The target is a STAS domain-containing protein from the PVC group.

Target sequence, possibly a single domain of the protein: MYLFEIDKPNNSMHIMLADHFTEEEALELLEKCKARIEEVNPEYKILCDLTALETFEHPAKMIYRNIMDLFNATGAKKIIRLFSDPRQTFGMNIMSTFHYTDDVEIVSTDSLLHALKHLK

Starting nanobody, numbered sequentially along the chain: QVQLQESGGGLVQAGGSLRLSCAASGNLSRLLKMGWYRQAPGKEREFVAGIYRRGYILYADSVKGRFTISRDNAKNTVYLQMNSLKPEDTAVYYCAVTLRRLSPDSPAPTYWGQGTQVTVSS

Here is the predicted structure of the unmutated complex.
């Protein structure tokens, strides 16, 4: 499952992936991001909360790449990845296959406090 | 700074076509986006189409398949080809340019044209 919201005061998008993340859900998330990208300003941030993610369908990986490409193209400044422990390697290995330009900072942390500091 | 000059608006019958142009002048070295917005009377301004870094293009769902955005980089000009026009497309159309901010303390600046009226009659 996933949740998606815009945090206008912090100029950020908040994404949570939880339990089983499917191809259908990835397609829905891509369309939501495209439809609402103009609600944030350039040099916005993304919080990607992976703490509850258990499985990530293989077809969903390609669609998630398109979501990350959207963020890169539209001027994202920082992507913050929040995970629960180092052994959440399945989710982290999936996310590590996405490469960004020098213009986008990637922060990976298991600390909610550190993640929130990077949003400010 | 950046100055925008729009052209191509007018009156057209439903099903017709128009082509909008927006020429940008000034320092565009920090260009993030060139695009089109529209505002109908009594409504909020809404996004129509944009060209971002590396030529990435987005359309609003309401115009997808009917409108085409393009850019001439040599002239710093963006075009909006509007086909299959509907009365619901009636609005003032604004060209906009967004640049990267110069410092963390400043927002990314957006420059707006004066707008061009598009009216689609039944």
């Amino acid at each position: 499952m996933y949740l998606f919201e815009i945090d206008k005061p912090n100029n950020s998008m908040h994404i949570m992936l939880a339990d089983h993340f499917t191809e259908e859900e990835a397609l829905e998330l891509l369309e939501k991001c495209k439809a609402r990208i103009e609600e944030v300003n350039p040099e916005y941030k993304i919080l990607c909360d992976l703490t509850a993610l258990e499985t990530f369908e293989h077809p969903a990986k390609m669609i998630y790449r398109n979501i990350m490409d959207l963020f890169n193209a539209t001027g994202a400044k920082k992507i913050i990845r929040l995970f629960s422990d180092p052994r959440q390697t399945f989710g982290m290995n999936i996310m590590s296959t996405f490469h960004y330009t020098d213009d986008v900072e990637i922060v990976s942390t298991d600390s909610l406090l550190h993640a929130l500091k990077h949003l400010k | 700074q950046v100055q925008l000059q729009e052209s191509g608006g007018g009156l057209v019958q439903a099903g017709g076509s128009l082509r909008l142009s927006c020429a940008a002048s000034g320092n565009l070295s920090r260009l993030l986006k060139m695009g089109w917005y529209r505002q109908a009377p009594g409504k909020e301004r809404e996004f129509v189409a944009g060209i971002y870094r590396r030529g990435y293009i987005l359309y609003a769902d309401s115009v997808k398949g009917r409108f085409t955005i393009s850019r001439d980089n040599a002239k710093n000009t963006v075009y909006l080809q509007m086909n299959s026009l509907k009365p619901e497309d009636t609005a003032v159309y604004y060209c906009a340019v967004t640049l990267r901010r110069l410092s963390p303390d400043s927002p990314a600046p957006t420059y707006w044209g004066q707008g061009t009226q598009v009216t689609v009659s039944s």

All structures here are models, so every effect on binding is a prediction and not a measurement.

## Mutant 1: positions 52 and 53

We examine binding with two edits in the binder's CDR2, Y to Q at position 52 and R to M at position 53, and the predicted result is a loss relative to the starting design.

Originally, Y52 hydrogen-bonds to target E38 and rests against target T74, while R53 forms a salt bridge with target D103. Glutamine lacks the ring and methionine the charge. The mutant cannot be placed reliably on the target, and either edit could be responsible. The starting sequence remains the working design.

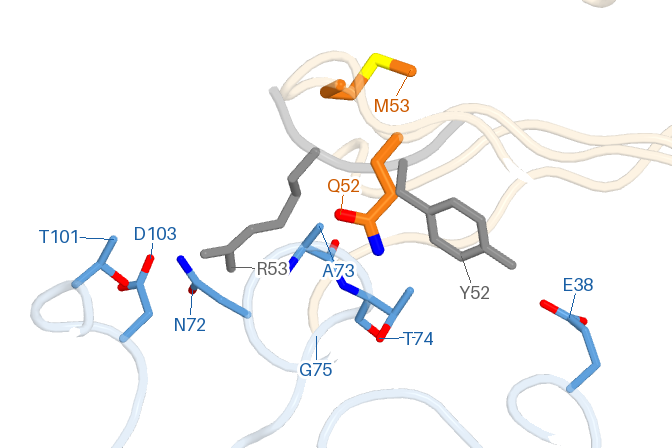
Y to Q at 52 and R to M at 53, overlaid on the earlier pose near target E38, T74 and D103, with old side chains gray, new ones orange and target residues blue. Each close-up shows one of several predicted models, with close polar atoms joined by dashes; the text goes by what most predictions agree on, which may be fewer bonds.

## Mutant 2: position 58

Next comes L to T at position 58, in CDR2. This binder is predicted to bind much more strongly than the working design.

Leucine lies against target K34 and L70. Threonine instead touches and hydrogen-bonds to E38, a glutamate on a target helix. A short side chain with a hydroxyl plausibly suits a site beside a carboxylate. The surroundings adjust too: binder L32 gains contact with target E43, K33 with target P42, and Y56 with target T74, although framework Y37 loses its hydrogen bond to E38. T58 is carried forward.

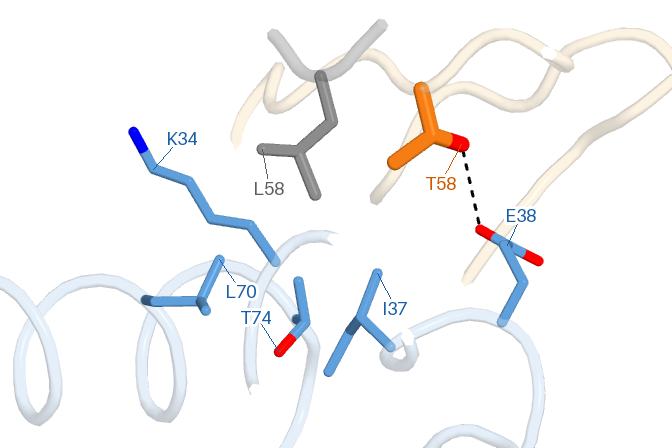
L to T at 58, with target K34, E38 and L70.

## Mutant 3: positions 54 and 98

The mutant with R to S at position 54, in CDR2, and T to V at position 98, in CDR3, shows a gain in computed affinity.

R54 only grazes target N72, A73 and T101. The much shorter serine settles against A73 and hydrogen-bonds to its backbone. At 98, both threonine and valine touch target P42, but swapping a hydroxyl for a methyl may better suit the nonpolar proline ring. We cannot divide the credit, and both edits join the working design.

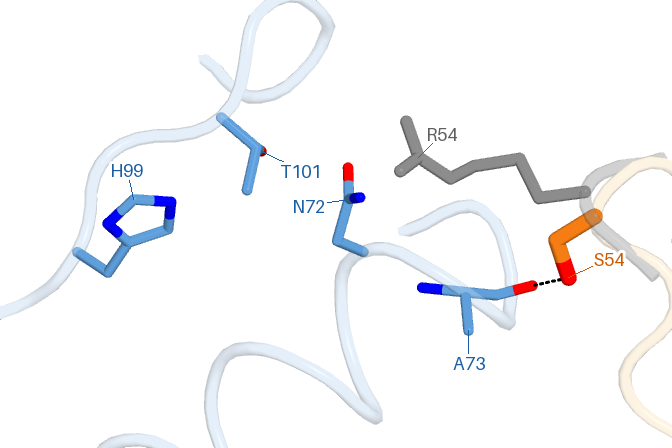
R to S at 54, with target N72, A73 and T101.

## Mutant 4: positions 54 and 56

If we introduce S to G at position 54 and Y to R at position 56, both in CDR2, the predicted verdict is severe impairment.

Glycine has no hydroxyl to offer the backbone of target A73. Y56 covers target L70, A73 and T74, a largely nonpolar helical surface that should suit an aromatic ring better than a charged arginine. No dependable bound structure emerges, so these explanations remain inferences. Neither edit is kept.

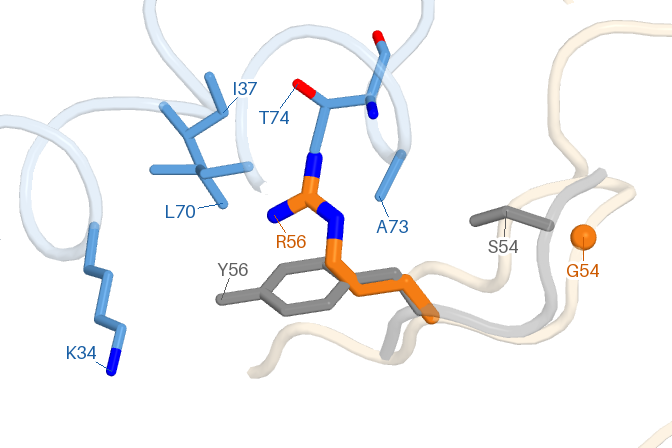
S to G at 54 and Y to R at 56, overlaid on the earlier pose beside target L70, A73 and T74.

## Mutant 5: positions 100 and 101

In the presence of R to Y at position 100 and R to K at position 101, both in CDR3, modelled binding appears greatly diminished.

R100 just brushes target E43. R101 engages it through a salt bridge and a backbone hydrogen bond, while also lying against the like-charged target K77. In the mutant, Y100 and K101 both touch E43, but the polar interactions are gone. Contact alone may be a poor substitute for charge pairing at this glutamate. The working design is unchanged.

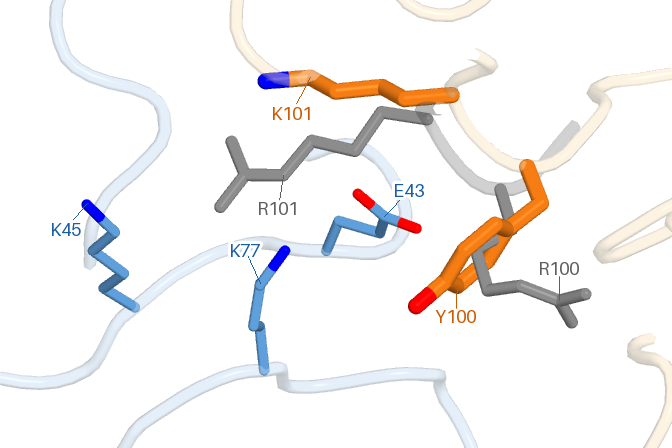
R to Y at 100 and R to K at 101, with target E43 and K77.

## Mutant 6: positions 54 and 100

Here we test binding with S to Q at position 54 and R to V at position 100, and the prediction is a large loss against the working design.

The model finds no convincing placement. Glutamine may be too long for serine's close approach to the backbone of target A73, and valine removes a positive charge near target E43. The two effects cannot be separated, and both edits are dropped.

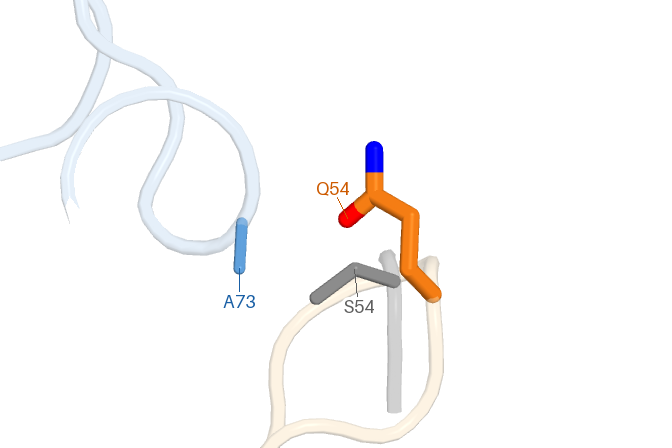
S to Q at 54, overlaid on the earlier pose next to target A73.

## Mutant 7: positions 101 and 109

Now consider R to E at position 101 and P to Q at position 109, both in CDR3. This binder is expected to bind more strongly than the working design.

E101 makes no lasting contact with the target, so the interactions of R101 with E43 disappear, along with its unfavorable closeness to target K77. Binder R100 now lies against E43 and forms a salt bridge with it. Position 109 has no consistent contact before or after, though losing proline could alter the loop. One reading is that R100 serves E43 without the repulsion R101 brings, but neither edit is tested alone. Both are carried forward.

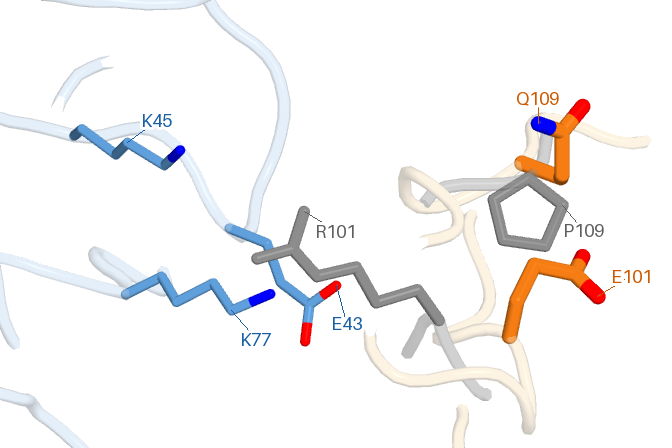
R to E at 101 and P to Q at 109, with target E43 and K77.

## Mutant 8: positions 104 and 108

With P to L at position 104 and A to L at position 108, again in CDR3, the computed result is a loss in affinity.

P104 is marginally in touch with target K77, and L104 makes no stable contact. A108 skims target P42 and E43, whereas L108 presses against E43. Meanwhile, binder V98 loses its contact with P42. Added bulk or a reshaped loop may displace useful packing while offering a charged residue only hydrocarbon. We keep the working design.

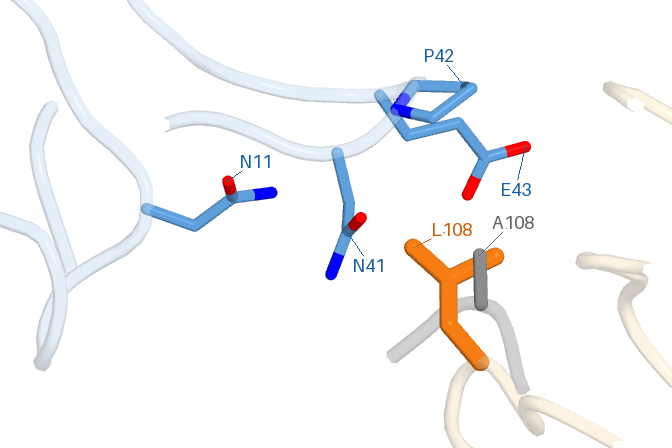
A to L at 108, with target P42 and E43.

## Mutant 9: position 33

If K to V at position 33, in CDR1, is introduced, we expect binding to be strongly impaired.

K33 forms a salt bridge with target E38 and contacts target P42. Valine has neither the charge nor the reach, and the mutant yields no trustworthy complex. Because this edit stands alone, it points directly to the importance of the lysine, probably as the charge partner of E38. K33 stays.

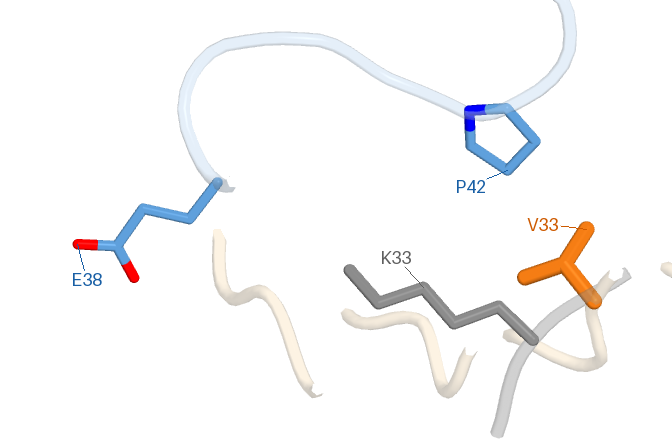
K to V at 33, with target E38 and P42.

## Mutant 10: position 100

With R to Y at position 100 as the only edit, predicted binding appears sharply reduced.

Mutant 5 includes the same edit, but the context differs: R100 now holds the salt bridge to target E43, and its neighbor is E101. Tyrosine is large but neutral, so it cannot replace that pairing. The bound arrangement becomes uncertain, and R100 is retained.

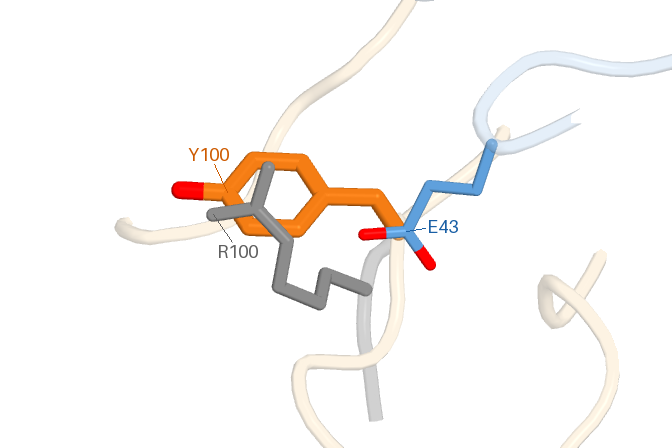
R to Y at 100, overlaid on the earlier pose beside target E43.

## Mutant 11: positions 53 and 100

For R to L at position 53 together with R to H at position 100, the binding prediction is a large loss relative to the working design.

By this stage R53 has only a faint contact with target D103, and leucine has no persistent one. H100 still touches target E43 but forms no salt bridge, as fits a shorter side chain that is mostly uncharged at neutral pH. Binder V98 also loses target P42. Mutant 10 makes position 100 the likelier cause, though 53 may contribute. Neither edit is adopted.

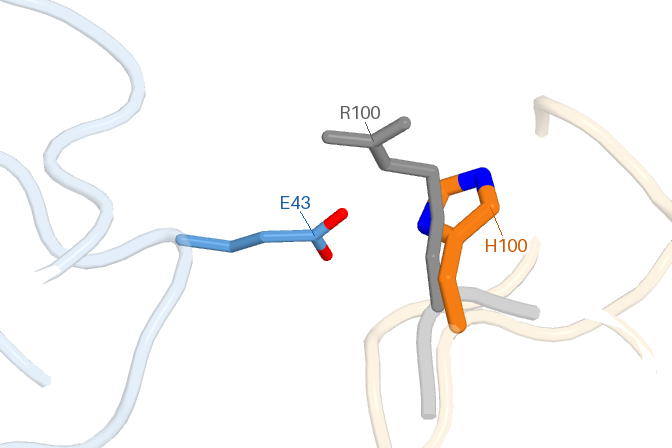
R to H at 100, with target E43.

## Mutant 12: position 100

We evaluate R to I at position 100. This binder is predicted to bind far more weakly than the working design.

Isoleucine is branched and nonpolar, with nothing to offer the carboxylate of target E43, and no reliable binding mode is found. Tyrosine, valine, histidine and isoleucine differ in shape, yet all lack arginine's long reach to a positive charge, which may be what matters here. R100 remains.

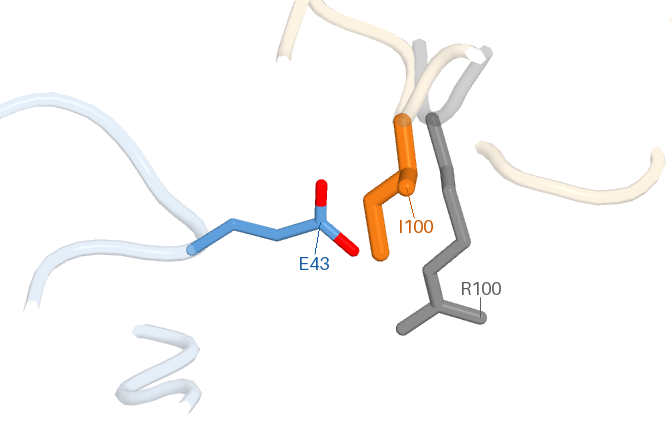
R to I at 100, overlaid on the earlier pose beside target E43.

## Mutant 13: position 52

The mutant with Y to N at position 52 shows a large drop in computed affinity.

In the working design, Y52 hydrogen-bonds to target E38 while contacting target P42 and T74. Asparagine can donate hydrogen bonds, but it is much shorter and has no broad face for packing. The model cannot settle on a complex, suggesting that polarity alone is insufficient. The edit is discarded.

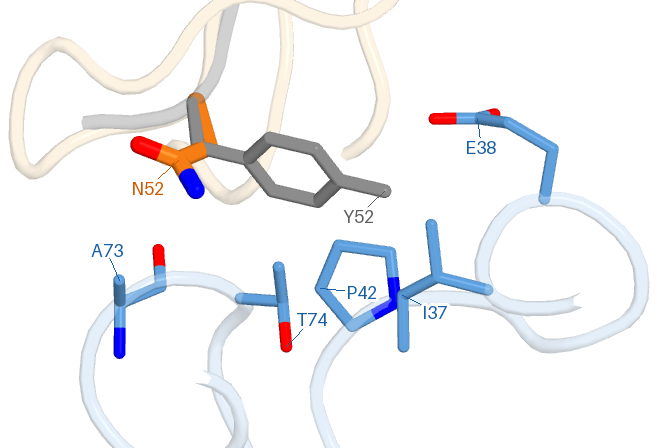
Y to N at 52, overlaid on the earlier pose among target E38, P42 and T74.

## Mutant 14: position 52

If we instead introduce Y to V at position 52, the forecast for binding is severe impairment.

Valine is nonpolar, but it cannot hydrogen-bond to target E38 and is probably too small to span target P42 and T74. Again the placement is unreliable. Taken with glutamine and asparagine, this suggests that the site needs tyrosine's combination of length, ring and hydroxyl. Y52 stays.

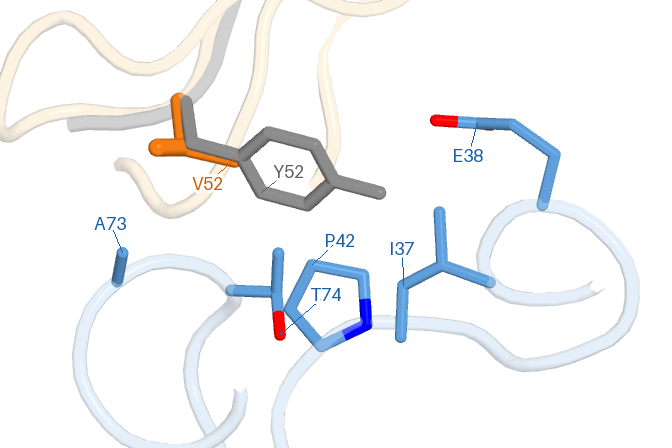
Y to V at 52, overlaid on the earlier pose among target E38, P42 and T74.

## Mutant 15: position 58

In the presence of T to F at position 58, modelled binding appears much weaker.

Phenylalanine gives up threonine's hydrogen bond to target E38 and lies against target K34, I37 and T74. The whole binder shifts. Its R30 gains a salt bridge to target D103, and L32 and R100 reach target G75, but L32 loses target E43, and K33 and Y52 both lose target P42. Like leucine, a bulky nonpolar residue here seems to keep the binder from its better seating. T58 is retained.

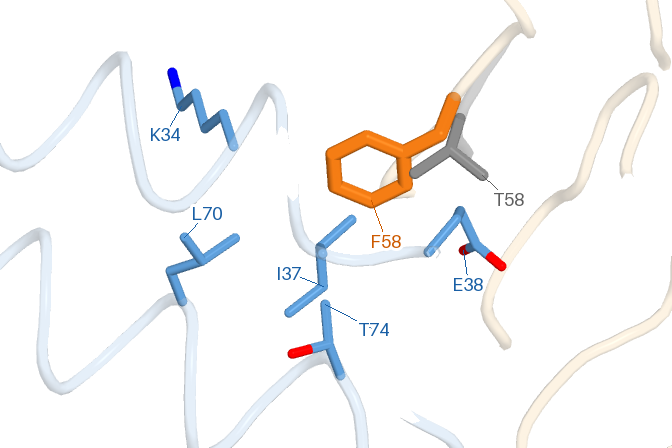
T to F at 58, with target K34, I37, E38 and T74.

## The resulting design

The best design overall is mutant 7, which carries R to S at 54, L to T at 58, T to V at 98, R to E at 101 and P to Q at 109. It is predicted to bind far better than the starting nanobody, with a confidently modelled interface.

Final sequence: QVQLQESGGGLVQAGGSLRLSCAASGNLSRLLKMGWYRQAPGKEREFVAGIYRSGYITYADSVKGRFTISRDNAKNTVYLQMNSLKPEDTAVYYCAVVLRELSPDSPAQTYWGQGTQVTVSS

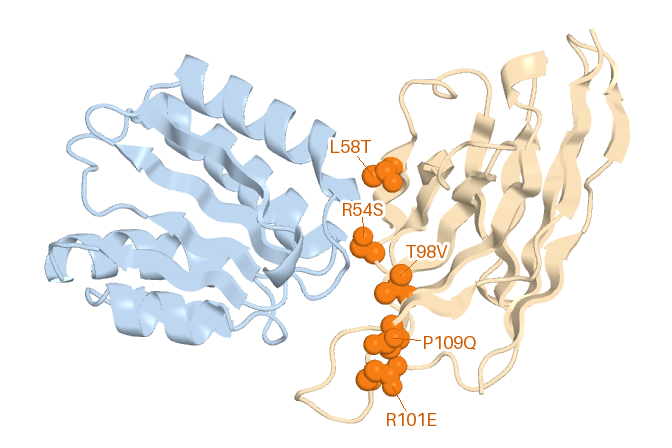
The whole final complex, with the target pale blue, the binder pale orange and side chains that differ from the start as orange spheres.

## What this target wants

The predictions favor a binder organized around the target glutamates E38 and E43. At E38, they favor a long positive side chain at binder position 33, tyrosine at 52 and a small hydroxyl-bearing residue at 58, with framework F47 packed alongside. At E43, they favor arginine at 100. A second arginine at 101, close to target K77, appears dispensable.

Around these polar anchors, binder L32, K33, Y52 and V98 enclose target P42, and Y56 covers target L70, A73 and T74. Serine at 54 reaches the backbone of A73. The preferences at 54, 56 and 98 are less certain, since they come only from paired edits.

The predictions argue against removing the charge at 33 or 100, shrinking Y52, placing a bulky nonpolar residue at 58, or putting leucines at 104 and 108 together. They favor side chains that match the two glutamates while preserving the fit around P42.